# Shaping a minibinder against a DUF1310 family protein

The target is a DUF1310 family protein from *Streptococcus iniae*.

Target sequence: MLIAVGIVIGGHKLQEKREYDQMVEIVESKEAKLVFEKTIFNIEPKAFKDGAIIQKYEINKDSIKQNPMGGINVTLIINNDKTLKIYSLLNRESDGKLVEILSIILCK

Starting binder: SSDLPERFEFDLPNGARLTIAVDGNEAMVRLEPADGTPEEALRDPEVVEAVRDAFREVLPDVADEALAAFVANGGRPIQFQIED

Computed backbone of the complex, before any changes:
């Protein structure tokens, strides 16, 4: 009984790690980097240059999760400032291209 | 709560189509013009008004804010997380 339960629990954790690692591979891919940069340039065309508001971004790896409606949720942290975030949904269009869907919080 | 998103589809002026998919307190919005880009489609005030009407029907409590954000994002796909 206990051995069988341990095997099932261990298998579930391995599956979660594989799924997470697959998502990280997509999020850290060169294709995703171009998509994130396109989104940032749409917000601020001169981003990363002297005088721009956005100077850098990094991926919050702890934020990477499967979206129940499809795609990958990921948060970008702007300028090493955890109060400056871009919430992103990465998905693939029917032609296979990776796109970013901006996620915004609205309050009633 | 449902296991499947509820989808609302709207035929808009100029052959554009708007989809709003709702799952709990999340909504995903997509605008598919017949031709060109979503940003170009949103230059037509009749399209914008039809989008506003759709948001008022599906997301009444946040419709004005959702429209403003959707237009500011150039009509590109957007996800809303709706909170109290």
């Amino acid at each position: 009984m206990l051995i069988a339960v341990g095997i099932v629990i261990g298998g579930h954790k391995l599956q979660e790690k594989r799924e997470y690692d697959q998502m990280v591979e997509i999020v850290e891919s060169k294709e995703a980097k171009l998509v994130f940069e396109k989104t940032i340039f749409n917000i601020e065309p001169k981003a990363f240059k002297d005088g721009a508001i956005i100077q850098k971004y990094e991926i919050n790896k702890d934020s990477i999760k499967q979206n129940p409606m499809g795609g990958i949720n990921v948060t970008l942290i702007i300028n090493n400032d955890k109060t400056l975030k871009i919430y992103s949904l990465l998905n693939r269009e029917s032609d296979g291209k990776l796109v970013e869907i901006l996620s915004i919080i609205l309050c009633k | 709560s449902s296991d499947l998103p509820e989808r609302f589809e709207f035929d808009l002026p100029n052959g554009a189509r708007l989809t709003i998919a709702v799952d709990g307190n999340e909504a995903m919005v997509r605008l598919e013009p017949a031709d060109g880009t979503p940003e170009e489609a949103l230059r037509d005030p009749e399209v914008v008004e039809a989008v506003r009407d759709a948001f008022r029907e599906v997301l009444p409590d946040v419709a004005d804010e959702a429209l403003a954000a959707f237009v500011a994002n150039g009509g590109r796909p957007i996800q809303f997380q709706i909170e109290d």

All structures and outcomes here are computed predictions, not measurements, and real binding may differ.

## Around target Met69 and Lys108

The first trial, Asp23His + Asp61Glu, is predicted to outperform the starting design. On the binder's second strand, Asp23 touches only target Met69, whereas His23 lies against both Pro68 and Met69 of that target loop. A ring plausibly suits these nonpolar neighbours better than a carboxylate does. In a binder loop, the longer Glu61 keeps the contact with target Lys108 and adds a salt bridge to it. Either mutation could account for the gain, and both are carried forward in the incumbent, the best design so far.

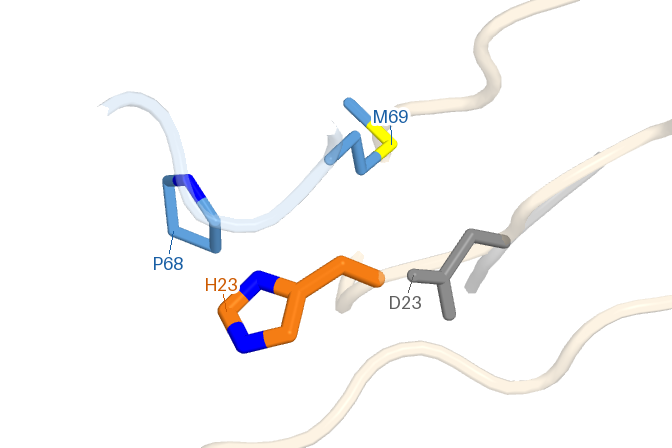
Asp23His beside target Pro68 and Met69, with the old side chain in gray, the new one in orange and target residues in blue. Here and below, any dashes link polar atoms that lie close in one sampled model; only those that persist from model to model count as bonds in the text.

If you make Pro5Ile + Ala21Arg in this binder, predicted binding goes up. Loop residue Ile5 rests on target Met69, giving up the proline's contact with target Pro68. On the second strand, Arg21 touches target Met69 as the alanine did, but also donates a hydrogen bond to its backbone. Elsewhere, binder Glu26 and Gln81 gain hydrogen bonds to target Asn67 and Ser103, respectively. These polar contacts may explain the improvement, and the pair joins the incumbent.

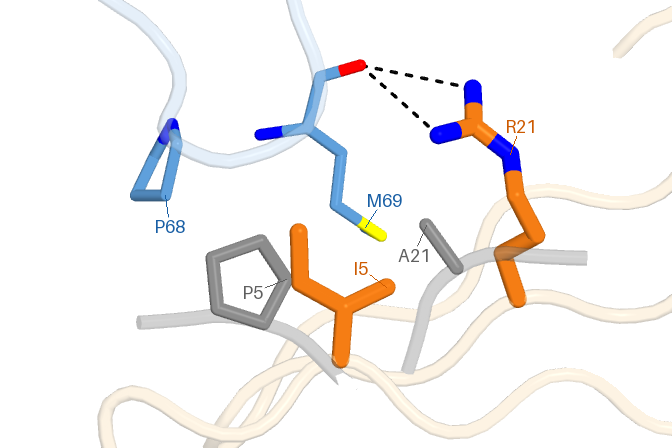
Pro5Ile + Ala21Arg next to target Pro68 and Met69.

When Arg21Ala + Gln79Asn is introduced, the modelled complex is far weaker. Ala21 still touches target Met69 but has no side-chain donor for its backbone. On the binder's fourth strand, Asn79 keeps the backbone pairing and the hydrogen bond to target Ser103, yet, being one carbon shorter than glutamine, loses the bond to target Asn67. Each mutation removes a polar link, so the cost cannot be assigned to either alone.

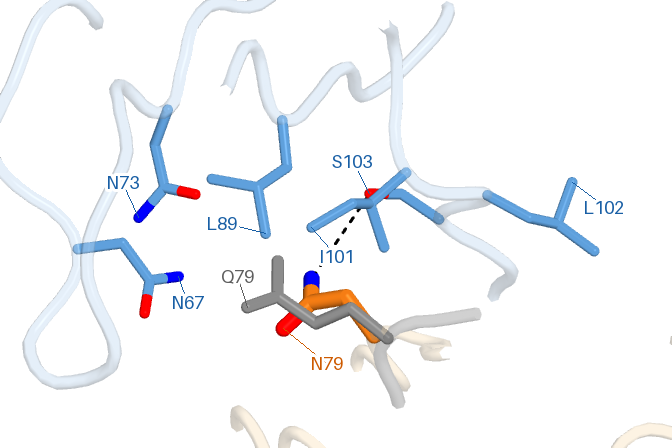
Gln79Asn among target Asn67, Asn73, Leu102 and Ser103.

The binder with Met28Ile is expected to outbind the incumbent. This third-strand position touches target Met69 and Leu89 both before and after, so the contacts alone do not explain the gain. Isoleucine is less flexible than methionine and favors strands, which may let it present a similar nonpolar surface more steadily. Ile28 is kept.

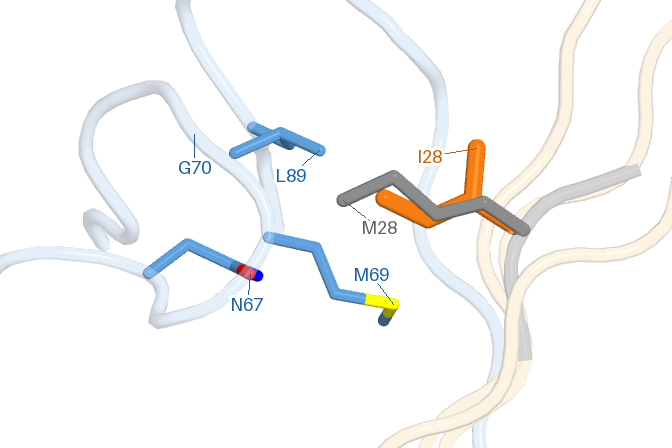
Met28Ile with target Asn67, Met69, Gly70 and Leu89.

## Facing target Ile104 and Leu106

The interaction made by the Ala69Leu variant keeps about the predicted strength of the incumbent. Binder Ala69, on the third helix, only grazes target Ile104, and leucine reaches far enough to settle against it. An added hydrophobic contact does not always bring a benefit, and the alanine stays.

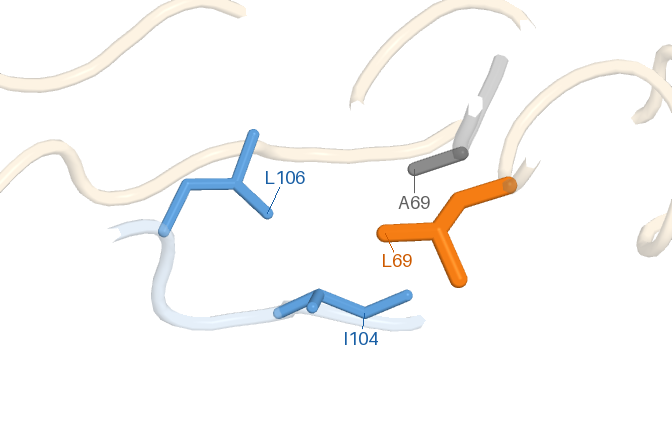
Binder mutation Ala69Leu near target Ile104 and Leu106.

Set against the incumbent, Ala66Met underperforms in the prediction. On the same helix, Met66 turns the alanine's glancing contact with target Leu106 into a full one, but binder Glu61 stops resting against target Lys108. The larger side chain may disturb its surroundings by more than the new contact repays.

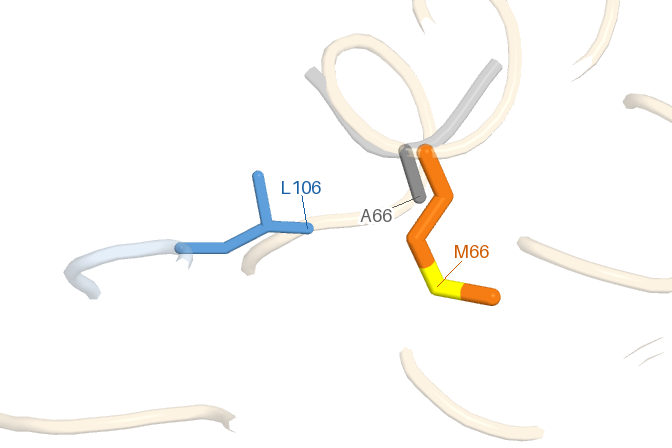
Ala66Met beside target Leu106.

If you make Phe80Arg, expected binding drops sharply. Phe80 sits in the middle of the binder's fourth strand, its ring against target Leu106. The variant cannot be placed reliably on the target, so its contacts are unknown. A likely reason is that arginine brings a charge to a nonpolar patch, where it would shed water with little in return.

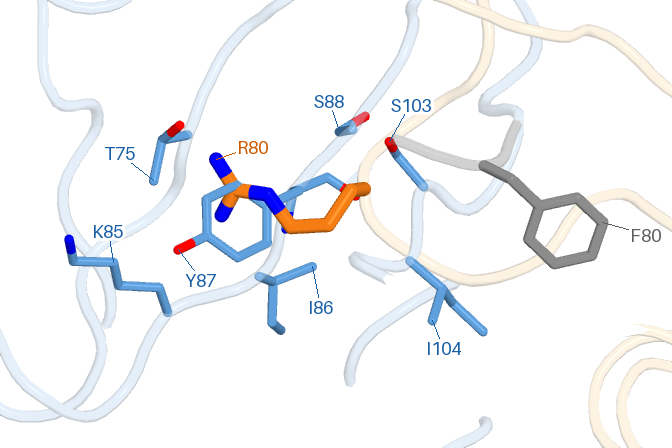
Phe80Arg laid onto the earlier design's pose, near target Tyr87, Ser103 and Ile104.

With Arg21Val + Ile78Phe introduced, the complex is predicted to be much weaker. Val21 stays in contact with target Met69 but loses the hydrogen bond to its backbone. On the fourth strand, Phe78 touches target Leu102 as well as Ile104, the isoleucine's partner, and this wider contact does not rescue the design. Arg21 has now been removed in two costly pairs, which suggests that it matters, though neither trial isolates it.

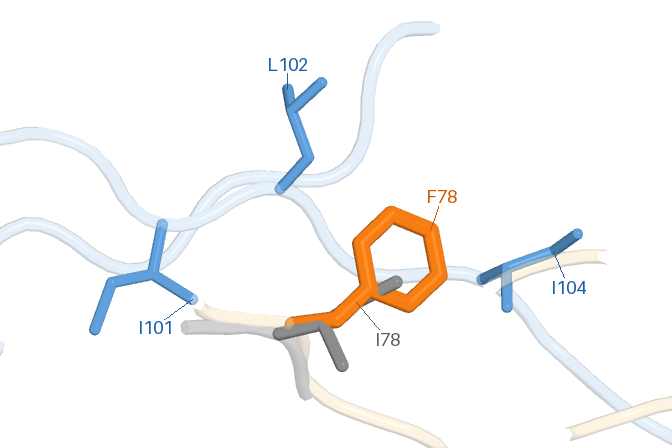
Ile78Phe with target Ile101, Leu102 and Ile104.

## Acidic side chains near target Asn67 and Lys108

The binder with Glu26Thr is predicted to outbind the incumbent. On the third strand, Glu26 forms a hydrogen bond with target Asn67, while Thr26 gives that up and joins the side chains around target Met69. Threonine is short, uncharged and well suited to strands, so a snugger fit around the methionine may be worth more than a bond from a flexible glutamate. Thr26 becomes part of the incumbent.

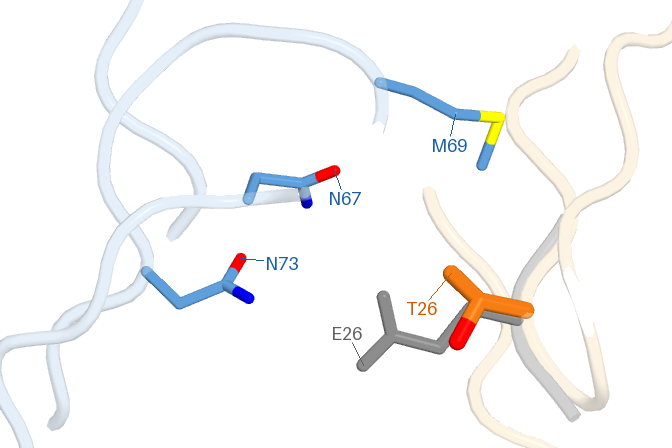
Glu26Thr beside target Asn67, Met69 and Asn73.

The Glu61Asp variant roughly keeps the incumbent's computed binding strength. Asp61 still lies against target Lys108, but the salt bridge is gone. That bridge therefore seems to add little in this design, and it hints that His23 was the more useful half of the first trial. Glu61 is retained.

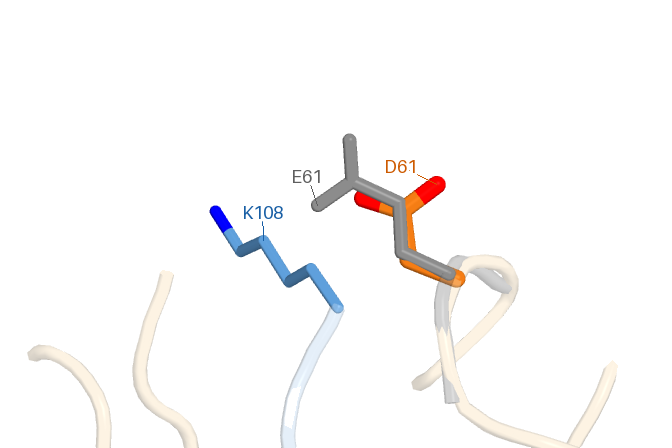
Glu61Asp next to target Lys108.

## The paired strands and the binder's tail

Phe80Tyr falls far below the incumbent in predicted binding. Phe80 here touches target Ile104 and Leu106, whereas Tyr80 holds no lasting contact with the target, and neighbouring binder Gln81 comes away from target Ile105. Tyrosine adds only a hydroxyl group. Taken with the arginine result, this suggests a closely fitted nonpolar site that tolerates neither extra length nor polarity well.

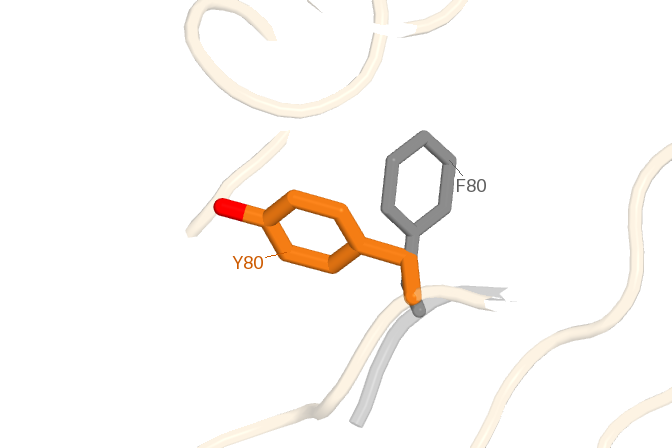
Phe80Tyr, with the old binder laid onto the new pose and no target residue drawn.

If you make Asp84Ile, predicted binding stays about where it is. The binder's last residue trades a salt bridge with target Lys108 for a faint touch on the same lysine. Charge pairs at a chain end are often mobile and exposed to water, which may be why this one is so easily spared. The incumbent keeps Asp84.

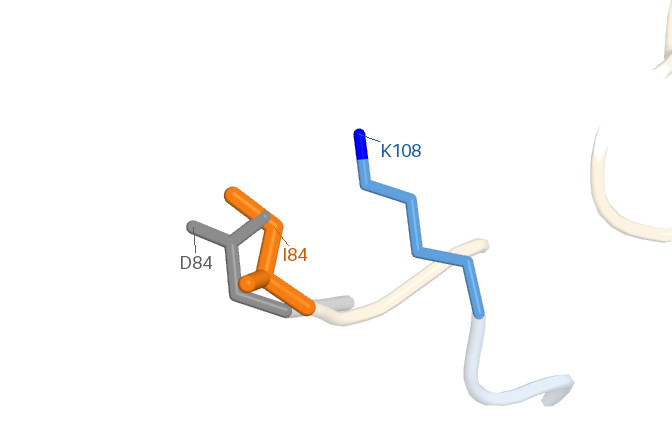
Asp84Ile beside target Lys108.

When Glu83Met is introduced, the modelled complex is essentially no tighter or weaker. Met83, at the end of the fourth strand, loses the glutamate's contact with target Ile105 but keeps the backbone hydrogen bonds to target Leu106 and Lys108. The position appears to work mainly through its backbone, and the mutation is not adopted.

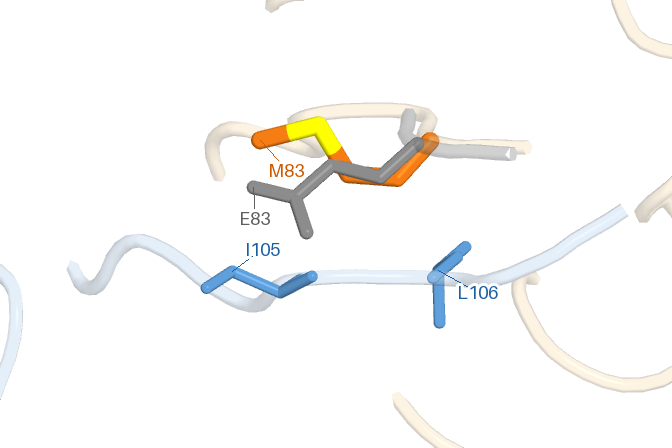
Glu83Met with target Ile105 and Leu106.

The binder with Gln79Leu is expected to underperform the incumbent by a wide margin. Gln79 pairs its backbone with target Leu102 and Ile104, while its amide forms hydrogen bonds with target Asn67, Asn73 and Ser103. Leucine is similar in size but cannot make these side-chain bonds, and no dependable bound arrangement emerges. Although much of this target surface is hydrophobic, this spot seems to need a polar partner.

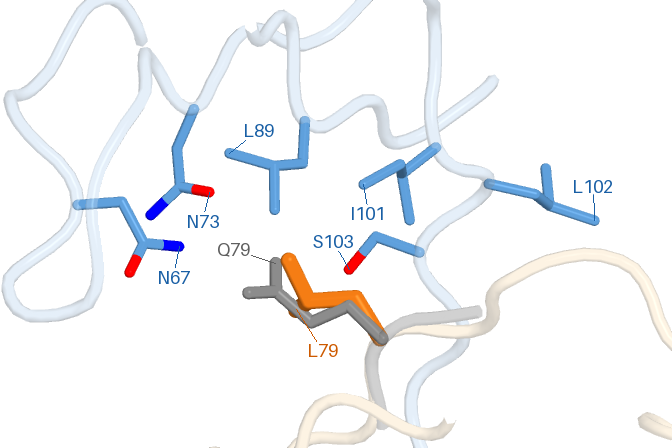
Gln79Leu laid onto the earlier design's pose, among target Asn67, Asn73, Leu89 and Ser103.

The interaction made by the Ile78Gln + Asp84Gln variant is computed to be about as strong as the incumbent's. Where Ile78 sits against target Ile104, Gln78 only skims target Ile101, Leu102 and Ile104. Gln84 loses the salt bridge and just brushes target Cys107 and Lys108. Both contacts loosen without evident cost, so neither original side chain looks essential, though both remain in the incumbent.

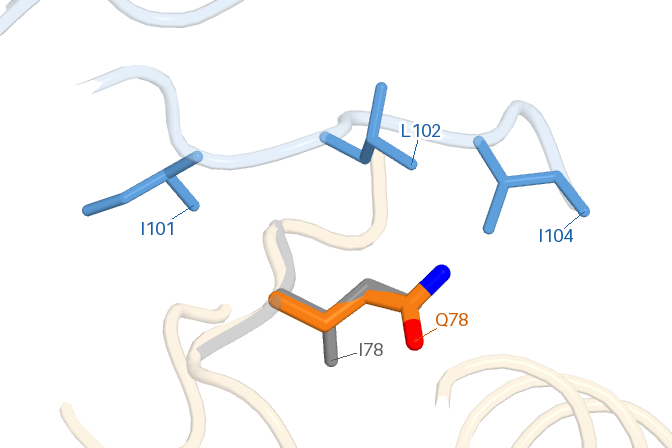
Ile78Gln near target Ile101, Leu102 and Ile104.

Ala69Met + Glu83Tyr stands about level with the incumbent in the prediction. The binder's new Met69 reaches target Ile104, as leucine did there, and Tyr83 preserves both the backbone bonds and the glutamate's contact with target Ile105. Binder Glu65 gains a contact with target Leu106, while binder Gln81 loses one with target Ile105. The extra bulk brings no net gain and is not carried forward.

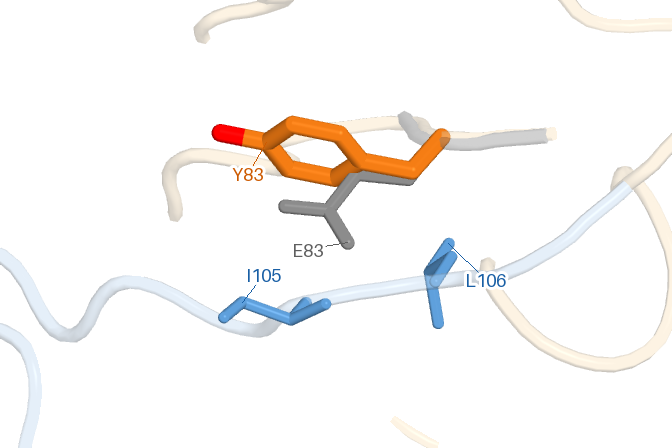
Glu83Tyr beside target Ile105 and Leu106.

If you make Glu83Asp, expected binding again stays put. The shorter acid no longer reaches target Ile105, but its backbone still pairs with target Leu106 and Lys108. Methionine, tyrosine and aspartate have all been tolerated here, which supports the idea that the main chain does the work. Glu83 stays.

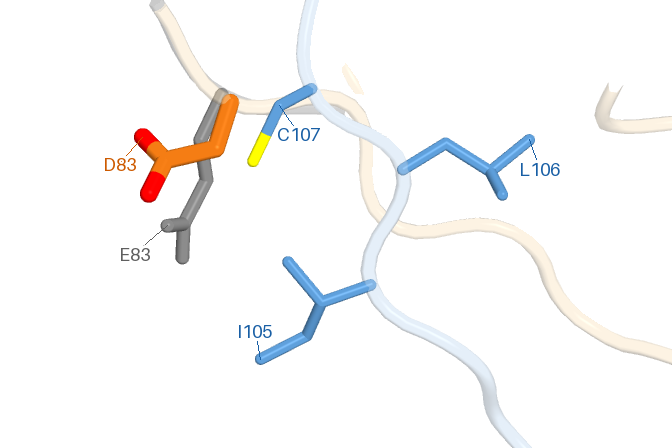
Glu83Asp with target Ile105, Leu106 and Cys107.

## Across the sheet and its flanking loops

When His23Glu + Gln81Ser is introduced, the predicted complex is far weaker. In the incumbent, His23 covers target Pro68 and Met69. Binder Gln81 bonds to target Ser103, leans on target Ile105 and pairs its backbone with target Ile104 and Leu106. The variant has no trustworthy placement to compare with this. Glutamate returns a negative charge to a nonpolar loop and serine has much less reach than glutamine, so either or both could be responsible.

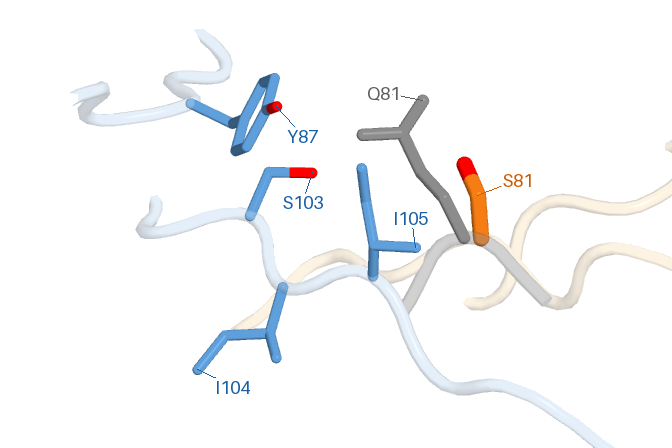
Gln81Ser laid onto the earlier design's pose, with target Tyr87, Ser103, Ile104 and Ile105.

The binder with Arg30Ile + Glu61Met is predicted to fall far short of the incumbent. Arg30, on the third strand, only lightly touches target Asn91 and Ile101, while Glu61 lies against target Lys108 and forms a salt bridge with it. Neither replacement keeps a stable target contact. Since Glu61Asp gave up the bridge at little cost, these losses do not readily explain so large a drop. An acid near the lysine may matter, or Arg30 may help support the binder's own structure.

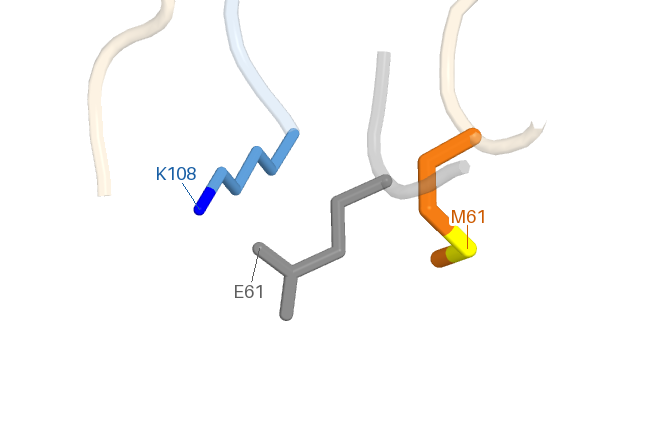
Glu61Met beside target Lys108.

## The whole interface

The best design overall carries Pro5Ile + Ala21Arg + Asp23His + Glu26Thr + Met28Ile + Asp61Glu. It is predicted to bind far better than the starting design, and its interface is modelled with confidence.

Final binder: SSDLIERFEFDLPNGARLTIRVHGNTAIVRLEPADGTPEEALRDPEVVEAVRDAFREVLPEVADEALAAFVANGGRPIQFQIED

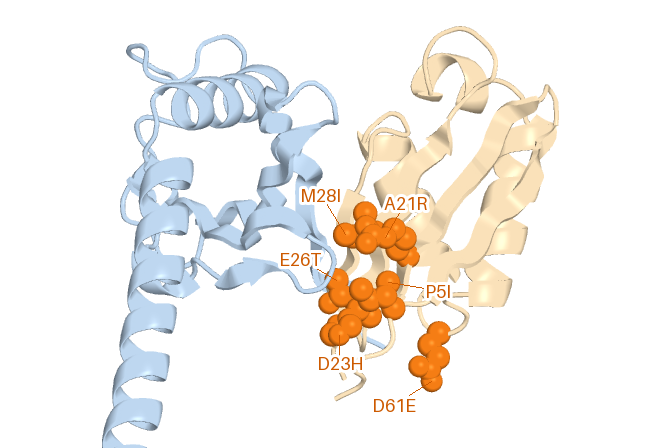
The final complex, with the target in pale blue, the binder in pale orange and the side chains that differ from the start as orange spheres.

The predictions favor a binder whose fourth strand pairs backbone to backbone with the target from Leu102 to Lys108. Two adjacent side chains on that strand have the clearest needs. Position 79 favors glutamine, whose amide reaches target Asn67, Asn73 and Ser103, and position 80 favors phenylalanine, a wholly nonpolar ring against target Ile104 and Leu106. Leucine at 79, and arginine or tyrosine at 80, are the changes most clearly to avoid.

Every predicted gain includes a mutation around target Met69. The favored arrangement surrounds it with compact, branched binder residues, Ile5, Thr26 and Ile28, together with the His23 ring and an Arg21 that bonds to its backbone. Of these, only Thr26 and Ile28 are shown to help individually. Binder Arg21, His23, Arg30, Gln81 and an acid at 61 are prudent to keep, although the evidence against removing them comes from paired mutations.

The predictions are more permissive at binder positions 83 and 84, and they accept glutamine at 78. Either salt bridge to target Lys108 can be spared on its own. Larger hydrophobic residues on the binder's third helix bring nothing at 69, and methionine is unfavorable at 66. Overall, the predictions favor preserving the centre of the paired strand and refining the fit around target Met69.